Researcher: The target is 6-carboxy-5,6,7,8-tetrahydropterin synthase from Novosphingobium.

Target sequence: MTKALTGASAILQVAHTGPDGRLHGHTYEVTGWWEGEPCAVEMQARLQSWLEKFDHQSLPPRMSRAEDIGRQCMMALGCTAVDVNRPLERLYARIEP

Starting minibinder: SEEGDDANVSPENLKEMAKRLAKLLKKAKRAAKKDPKYKKHVIQIKVILSMARNVEARILRHLFEMMIETLEEIGTKKAKKFIKIAKKIAALIN

Co-folded model of the target and the binder:
């Protein structure tokens, strides 16, 4: 029996103060993966709605790293895996519980 | 205690918490096999286990609150039992 994961992606644009004291922006592509074959369009809408809470803002400390963003996504949405990528910078992170 | 918002949980309490979360995880996995509504709860336990040693007590309390909210949304008698266990484990945060 094959195992299927449902995937949905959305964009998160954030800012933070770097070590030089200047404000820096990042664009993340966040992809959630779910077991149980939920409706992908529904999962995308939930992911977008959750990410909108943080969009164009400084991330809270619990989301300061890519792996923290992924873990918070798992807590909020129940993904079994999350990709938190910055494709324009060619930087990729995969988070699993 | 309200003054420990930025402090980490004690090593002794972390060890006990991990033990109790491992037991809860087994129960949650059995529940999720019978009822998919518990799959999110299983994921949340795994995330809390992976983070507990490396986050401030304030963040860990937030994670337990999210897990309890999930269980409240499920709303079954079994979910209420899981909430009682989760609250007892959360008490180890101080």
């Amino acid at each position: 029996m094959t195992k299927a994961l449902t995937g949905a992606s959305a964009i998160l644009q954030v800012a933070h103060t770097g070590p030089d004291g200047r404000l820096h922006g990042h664009t993340y592509e966040v992809t959630g993966w779910w077991e149980g074959e939920p409706c992908a369009v529904e999962m995308q809408a939930r992911l977008q709605s959750w990410l909108e809470k943080f969009d164009h803002q400084s991330l809270p400390p619990r989301m300061s790293r890519a792996e923290d963003i992924g873990r918070q996504c798992m807590m909020a949405l129940g993904c079994t895996a999350v990709d938190v990528n910055r494709p324009l910078e060619r930087l990729y992170a995969r988070i699993e519980p | 205690s309200e003054e420990g918002d930025d402090a980490n949980v004690s090593p002794e309490n972390l060890k006990e918490m991990a033990k109790r979360l491992a037991k809860l995880l087994k129960k949650a996995k059995r529940a999720a096999k019978k009822d998919p509504k518990y799959k999110k709860h299983v994921i949340q336990i795994k995330v809390i286990l992976s983070m507990a040693r490396n986050v401030e007590a304030r963040i860990l309390r937030h994670l337990f609150e999210m897990m309890i909210e999930t269980l409240e949304e499920i709303g079954t008698k079994k979910a209420k039992k899981f909430i009682k266990i989760a609250k007892k484990i959360a008490a180890l945060i101080n």

Modeller: Every structure and outcome here is a computed view of the interface, not a laboratory measurement.

Researcher: What does H62Q do in the binder's third helix?

Modeller: It scores above the starting design and becomes the running best. Histidine only grazes the target's Arg62 and Gln72, and glutamine grazes Arg62 alone. The binder's Ile59 also stops packing against that arginine, so the contacts don't explain the gain.

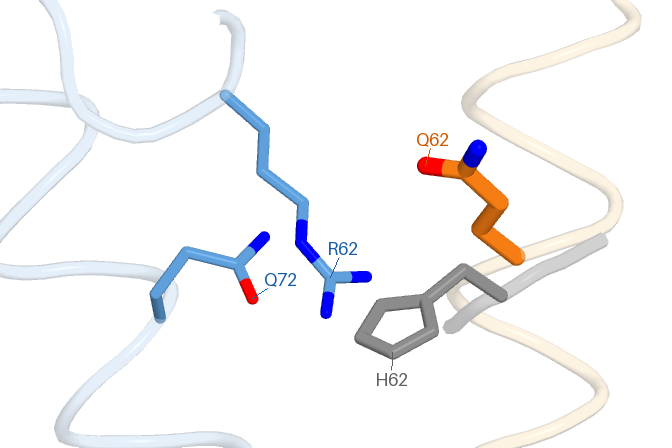
H62Q beside target Arg62 and Gln72, with the old side chain gray, the new one orange and target residues blue. Each close-up shows one of several predicted models, with close polar atoms joined by dashes; the text goes by what most predictions agree on, which may be fewer bonds.

Researcher: What about E56N with I59F, in the loop before that helix?

Modeller: The pair is predicted to be beneficial and is carried forward. Neither old residue holds a steady target contact. Asn56 now brushes the target's Arg62, while Phe59 packs against Arg62 and Gln72. An aromatic ring can lie along such long side chains, though this variant cannot separate the two substitutions.

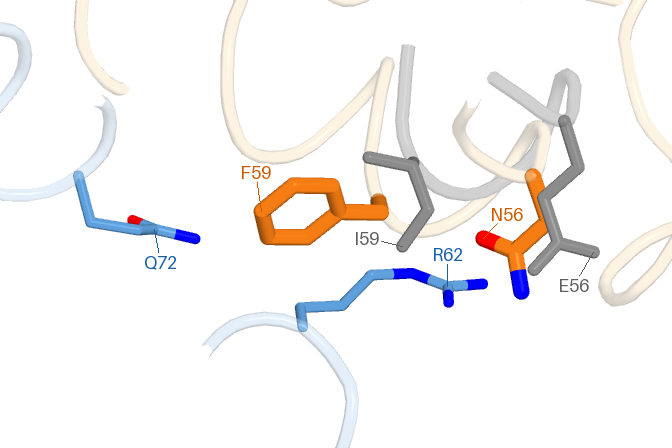
I59F and E56N, with target Arg62 and Gln72.

Researcher: And F59I, keeping Asn56?

Modeller: That scores far below the running best, so Phe59 stays. Isoleucine rests against the target's Arg71 instead of Arg62 and Gln72, and the pose shifts. Some new contacts form, but binder Lys40 loses its hold on target Ala76, Leu77 and Gly78, and binder Arg58 nears the like-charged target Arg65. The ring seems to help fix the binder's orientation.

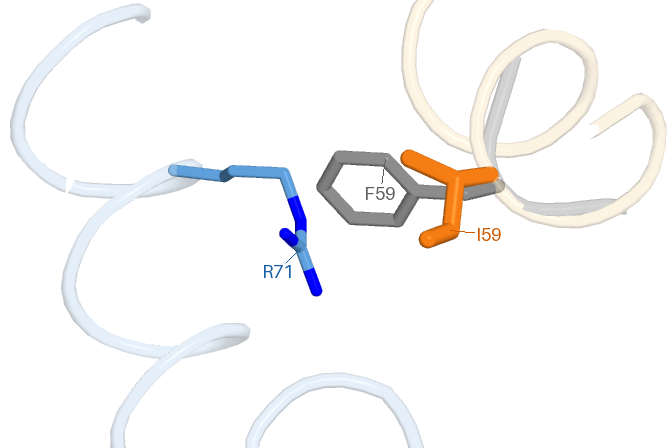
F59I and target Arg71, with the old binder laid onto the new pose.

Researcher: How do K40D and V47L fare in the second helix?

Modeller: Together they are predicted to be severely damaging. In the running best, Lys40 hydrogen-bonds to the backbone of target Ala76 and lies against Leu77 and Gly78, while Val47 packs against the target's Arg71, Met74 and Met75. The variant has no reliable placement on the target, and either substitution could be responsible.

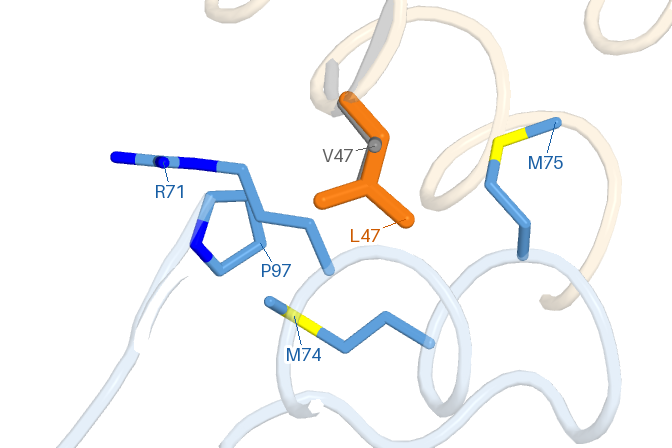
V47L laid onto the earlier pose, with target Arg71, Met74, Met75 and Pro97.

Researcher: What happens with M67F in the third helix?

Modeller: It scores far lower. Met67 scarcely reaches the target's Met75, yet with phenylalanine no dependable complex is predicted. So marginal a contact doesn't account for that, though a rigid ring might disturb the binder's own packing.

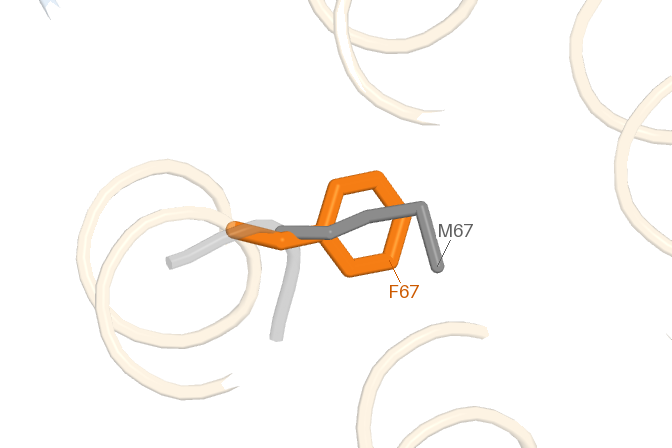
M67F, with no target residue close enough to be drawn.

Researcher: What about V47A?

Modeller: It is predicted to be strongly deleterious, leaving the binding mode uncertain. Alanine lacks the two methyl groups that valine offers to the target's Arg71, Met74 and Met75, so it probably leaves a gap in a largely nonpolar patch.

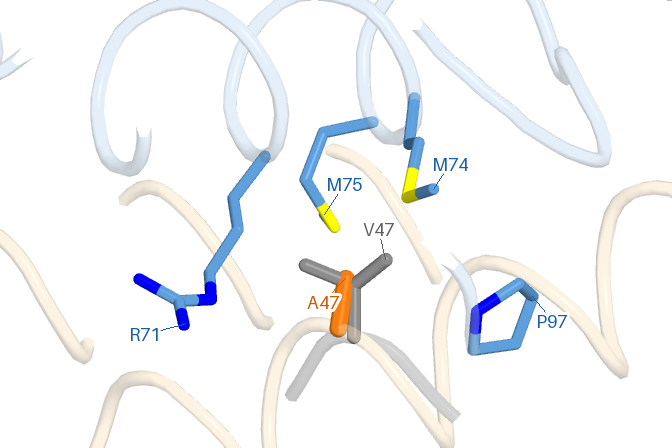
V47A, with target Arg71, Met74, Met75 and Pro97.

Researcher: And Q44V, also in the second helix?

Modeller: This variant falls far below the running best. Gln44 both packs against the target's Met75 and hydrogen-bonds to its backbone. Valine is shorter and has no side-chain donor, which may be why no convincing pose emerges.

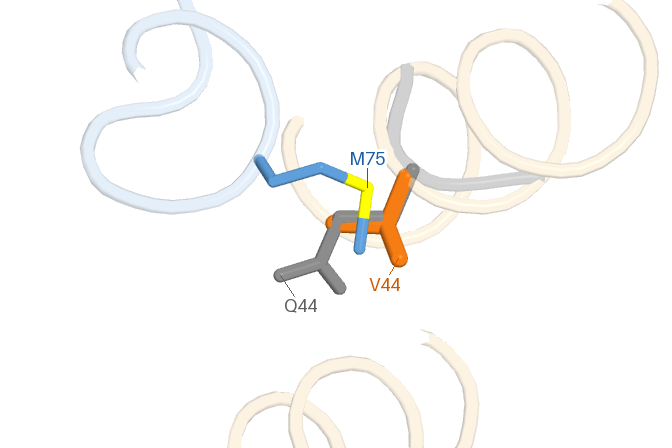
Q44V laid onto the earlier pose, with target Met75.

Researcher: What do K39N and M51Q do in that helix?

Modeller: The combination is predicted to be neutral and is not kept. Lys39 skims the target's Glu35, and asparagine skims Glu35 and Gly36. Gln51 packs against target Arg71 just as methionine does, suggesting that a polar side chain of similar length can serve there.

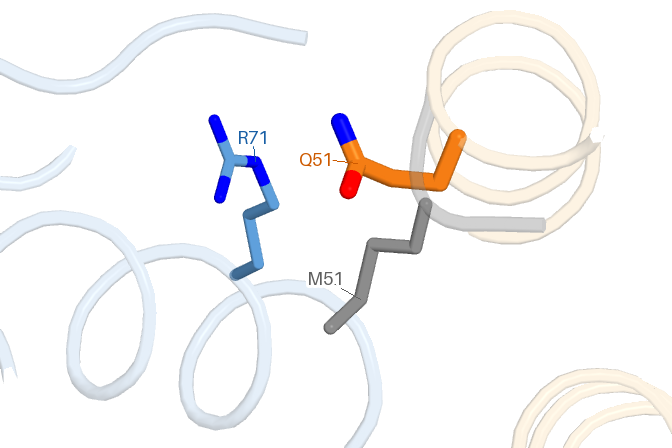
M51Q, with target Arg71.

Researcher: How does M67K compare?

Modeller: It is predicted to be highly damaging, with no trustworthy pose. Again the faint contact with target Met75 explains little. Since both a ring and a charge fare badly, the binder may need a flexible, nonpolar residue here for its own structure.

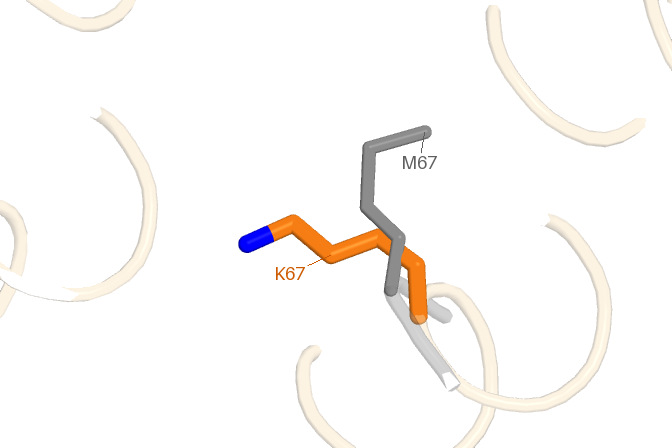
M67K laid onto the earlier pose, with no target residue close enough to be drawn.

Researcher: What about K39R with M66E?

Modeller: They score below the running best. Arg39 remains peripheral, brushing target Glu35 and Gly36. Met66, in the third helix, packs against the target's Met75 and Ala76. Glutamate keeps the Met75 contact and trades the Ala76 packing for a backbone hydrogen bond. A charge on this nonpolar surface may cost more than the bond returns, but Arg39 could contribute too.

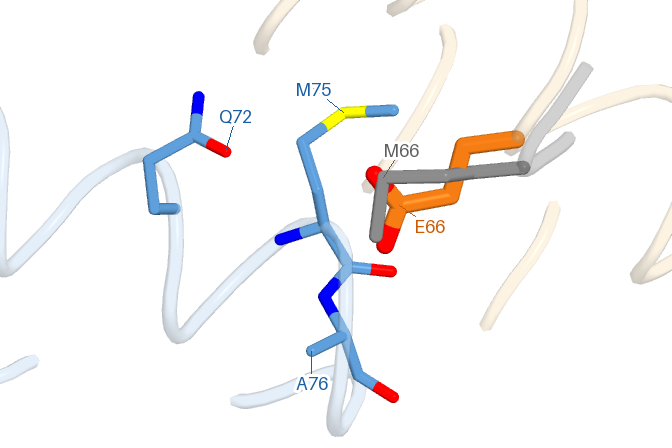
M66E, with target Gln72, Met75 and Ala76.

Researcher: And V47K?

Modeller: The predicted effect is severely deleterious, and the binder finds no clear pose. Lysine would bring a long, charged chain against the target's two methionines and its positive Arg71. Taken with the alanine result, this suggests the site needs a snug hydrophobic fit.

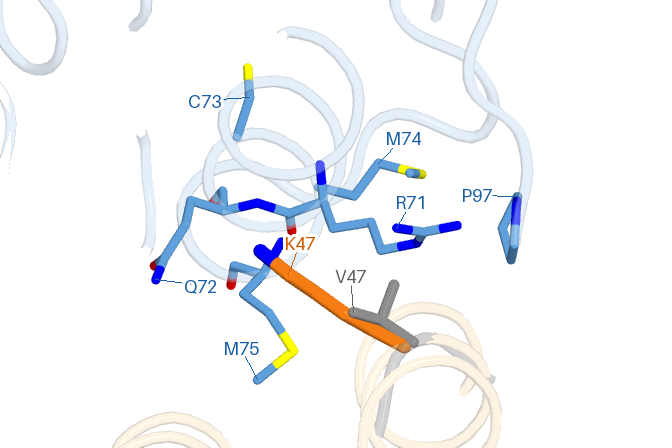
V47K laid onto the earlier pose, with target Arg71, Gln72, Cys73, Met74, Met75 and Pro97.

Researcher: What does K40L do?

Modeller: It scores far below the running best. Leucine only skims the target from Met74 to Gly78, losing lysine's packing and its hydrogen bond to Ala76. A target helix ends here, and its exposed backbone carbonyls probably suit a positive amine better than a hydrocarbon.

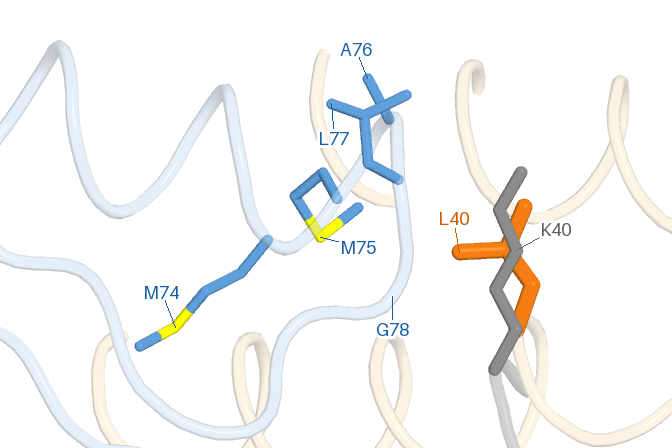
K40L, with target Met74, Met75, Ala76, Leu77 and Gly78.

Researcher: And K40S?

Modeller: Serine is also predicted to be very damaging. It makes only a faint contact with target Gly78, the Ala76 bond disappears, and binder Ile43 stops packing against Gly78. A hydroxyl can donate a hydrogen bond, but this one apparently lacks the reach.

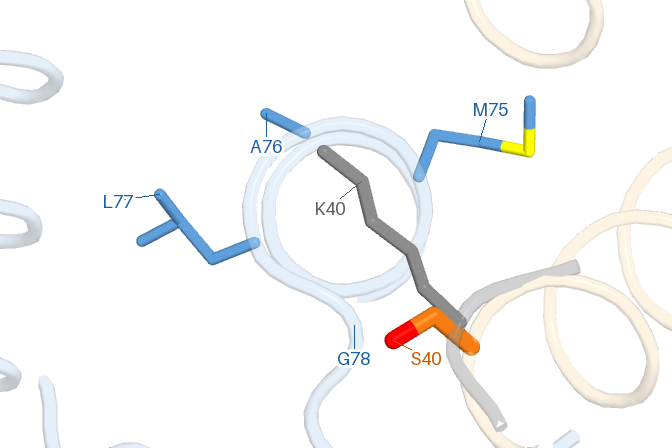
K40S, with target Met75, Ala76, Leu77 and Gly78.

Researcher: How does M66D fare?

Modeller: It scores far lower, with no credible docked arrangement. Aspartate is charged like glutamate but shorter, so it is probably even less able to replace methionine's packing against target Met75 and Ala76.

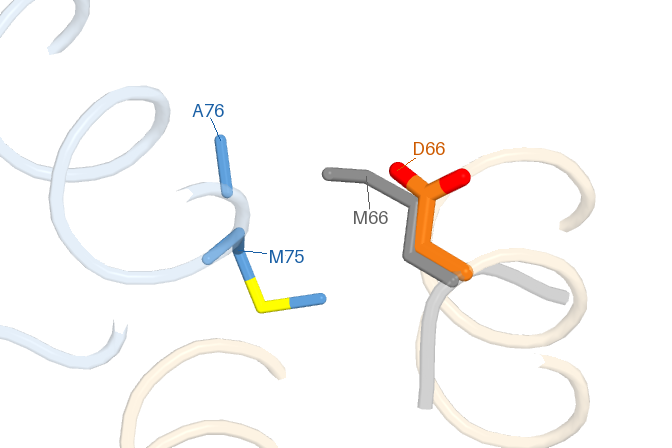
M66D, with target Met75 and Ala76.

Researcher: What about K46I in the second helix?

Modeller: A strongly deleterious effect is predicted. Lys46 packs against Pro97, the last residue of the target sequence, and with isoleucine the pose becomes unreliable. Lysine's reach, or its charge near the chain's end, may matter, though that contact alone doesn't settle it.

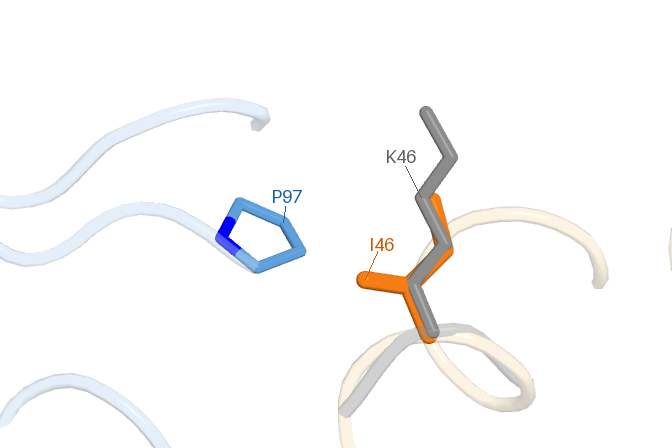
K46I laid onto the earlier pose, with target Pro97.

Researcher: And L63Y in the third helix?

Modeller: It is predicted to be highly advantageous and becomes the running best. Leucine packs against target Met75 alone, whereas tyrosine covers both Met75 and Arg71. Its broad ring plausibly suits both the methionine and the flat, charged end of the arginine. Meanwhile binder Phe59 exchanges target Gln72 for Pro61, and binder Lys40 gives up its packing against Leu77.

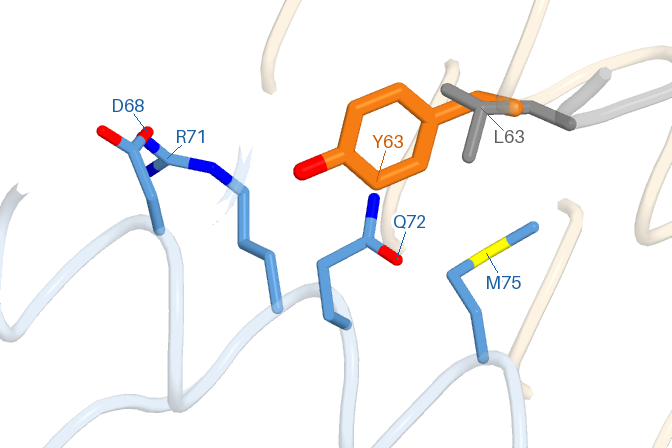
L63Y, with target Asp68, Arg71, Gln72 and Met75.

Researcher: What about I43V in the second helix, together with Y63L?

Modeller: That variant scores below the running best and is set aside. Val43 keeps isoleucine's contacts with target Met74, Gly78 and Thr80 and adds Cys79. Leu63 loses the Arg71 contact, and binder Phe59 and Lys40 return to their earlier partners. Losing tyrosine is the likely cause, given the previous variant, but valine's own effect is not isolated.

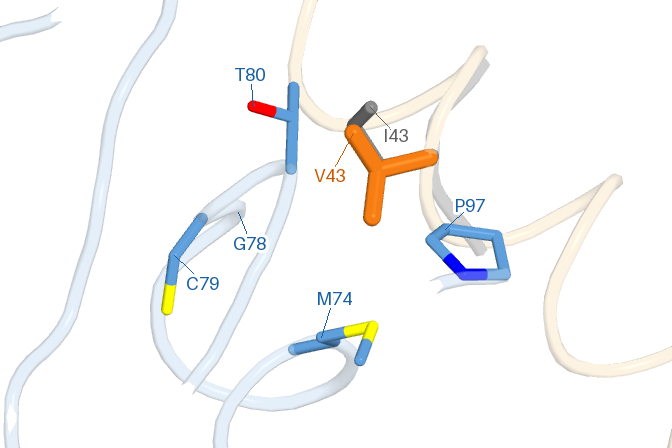
I43V, with target Met74, Gly78, Cys79, Thr80 and Pro97.

Researcher: Which design is best overall?

Modeller: The one carrying E56N, I59F, H62Q and L63Y. It scores far above the start and has a confidently predicted interface.

Final sequence: SEEGDDANVSPENLKEMAKRLAKLLKKAKRAAKKDPKYKKHVIQIKVILSMARNVNARFLRQYFEMMIETLEEIGTKKAKKFIKIAKKIAALIN

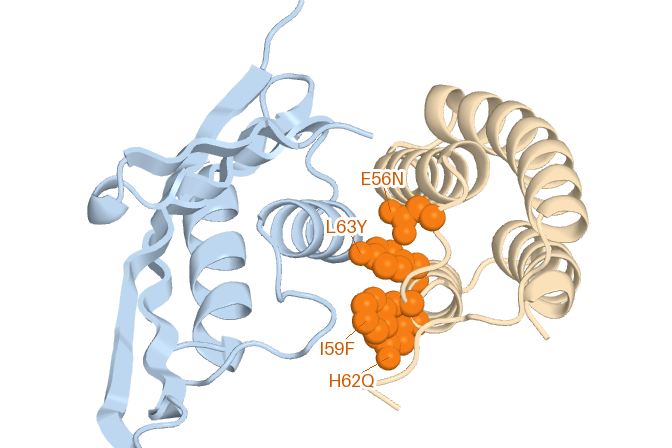
The final complex, with the target pale blue, the binder pale orange and side chains that differ from the start as orange spheres.

Researcher: What does this target want from a binder?

Modeller: The predictions favor nonpolar cover for the target helix bearing Arg71, Met74 and Met75. The binder supplies a compact valine at 47, flanked by Ile43 and Ile48, with methionine at 66. They also favor aromatic rings in the binder: Tyr63 over target Arg71 and Met75, and Phe59 against target Pro61 and Arg62.

Long hydrogen-bond donors are preferred at binder positions 40 and 44, where lysine and glutamine reach the backbone of target Ala76 and Met75. Binder Lys46, beside target Pro97, is worth keeping, as is Met67 despite its minimal contact. Binder positions 39 and 51 look more forgiving. The binder's Glu2 forms a modelled salt bridge with target Arg62, though no variant tests it.

The predictions argue against shrinking or charging binder position 47, placing acids at 66, putting a ring or a charge at 67, and replacing the long polar residues at 40, 44 and 46 with shorter or purely hydrophobic ones.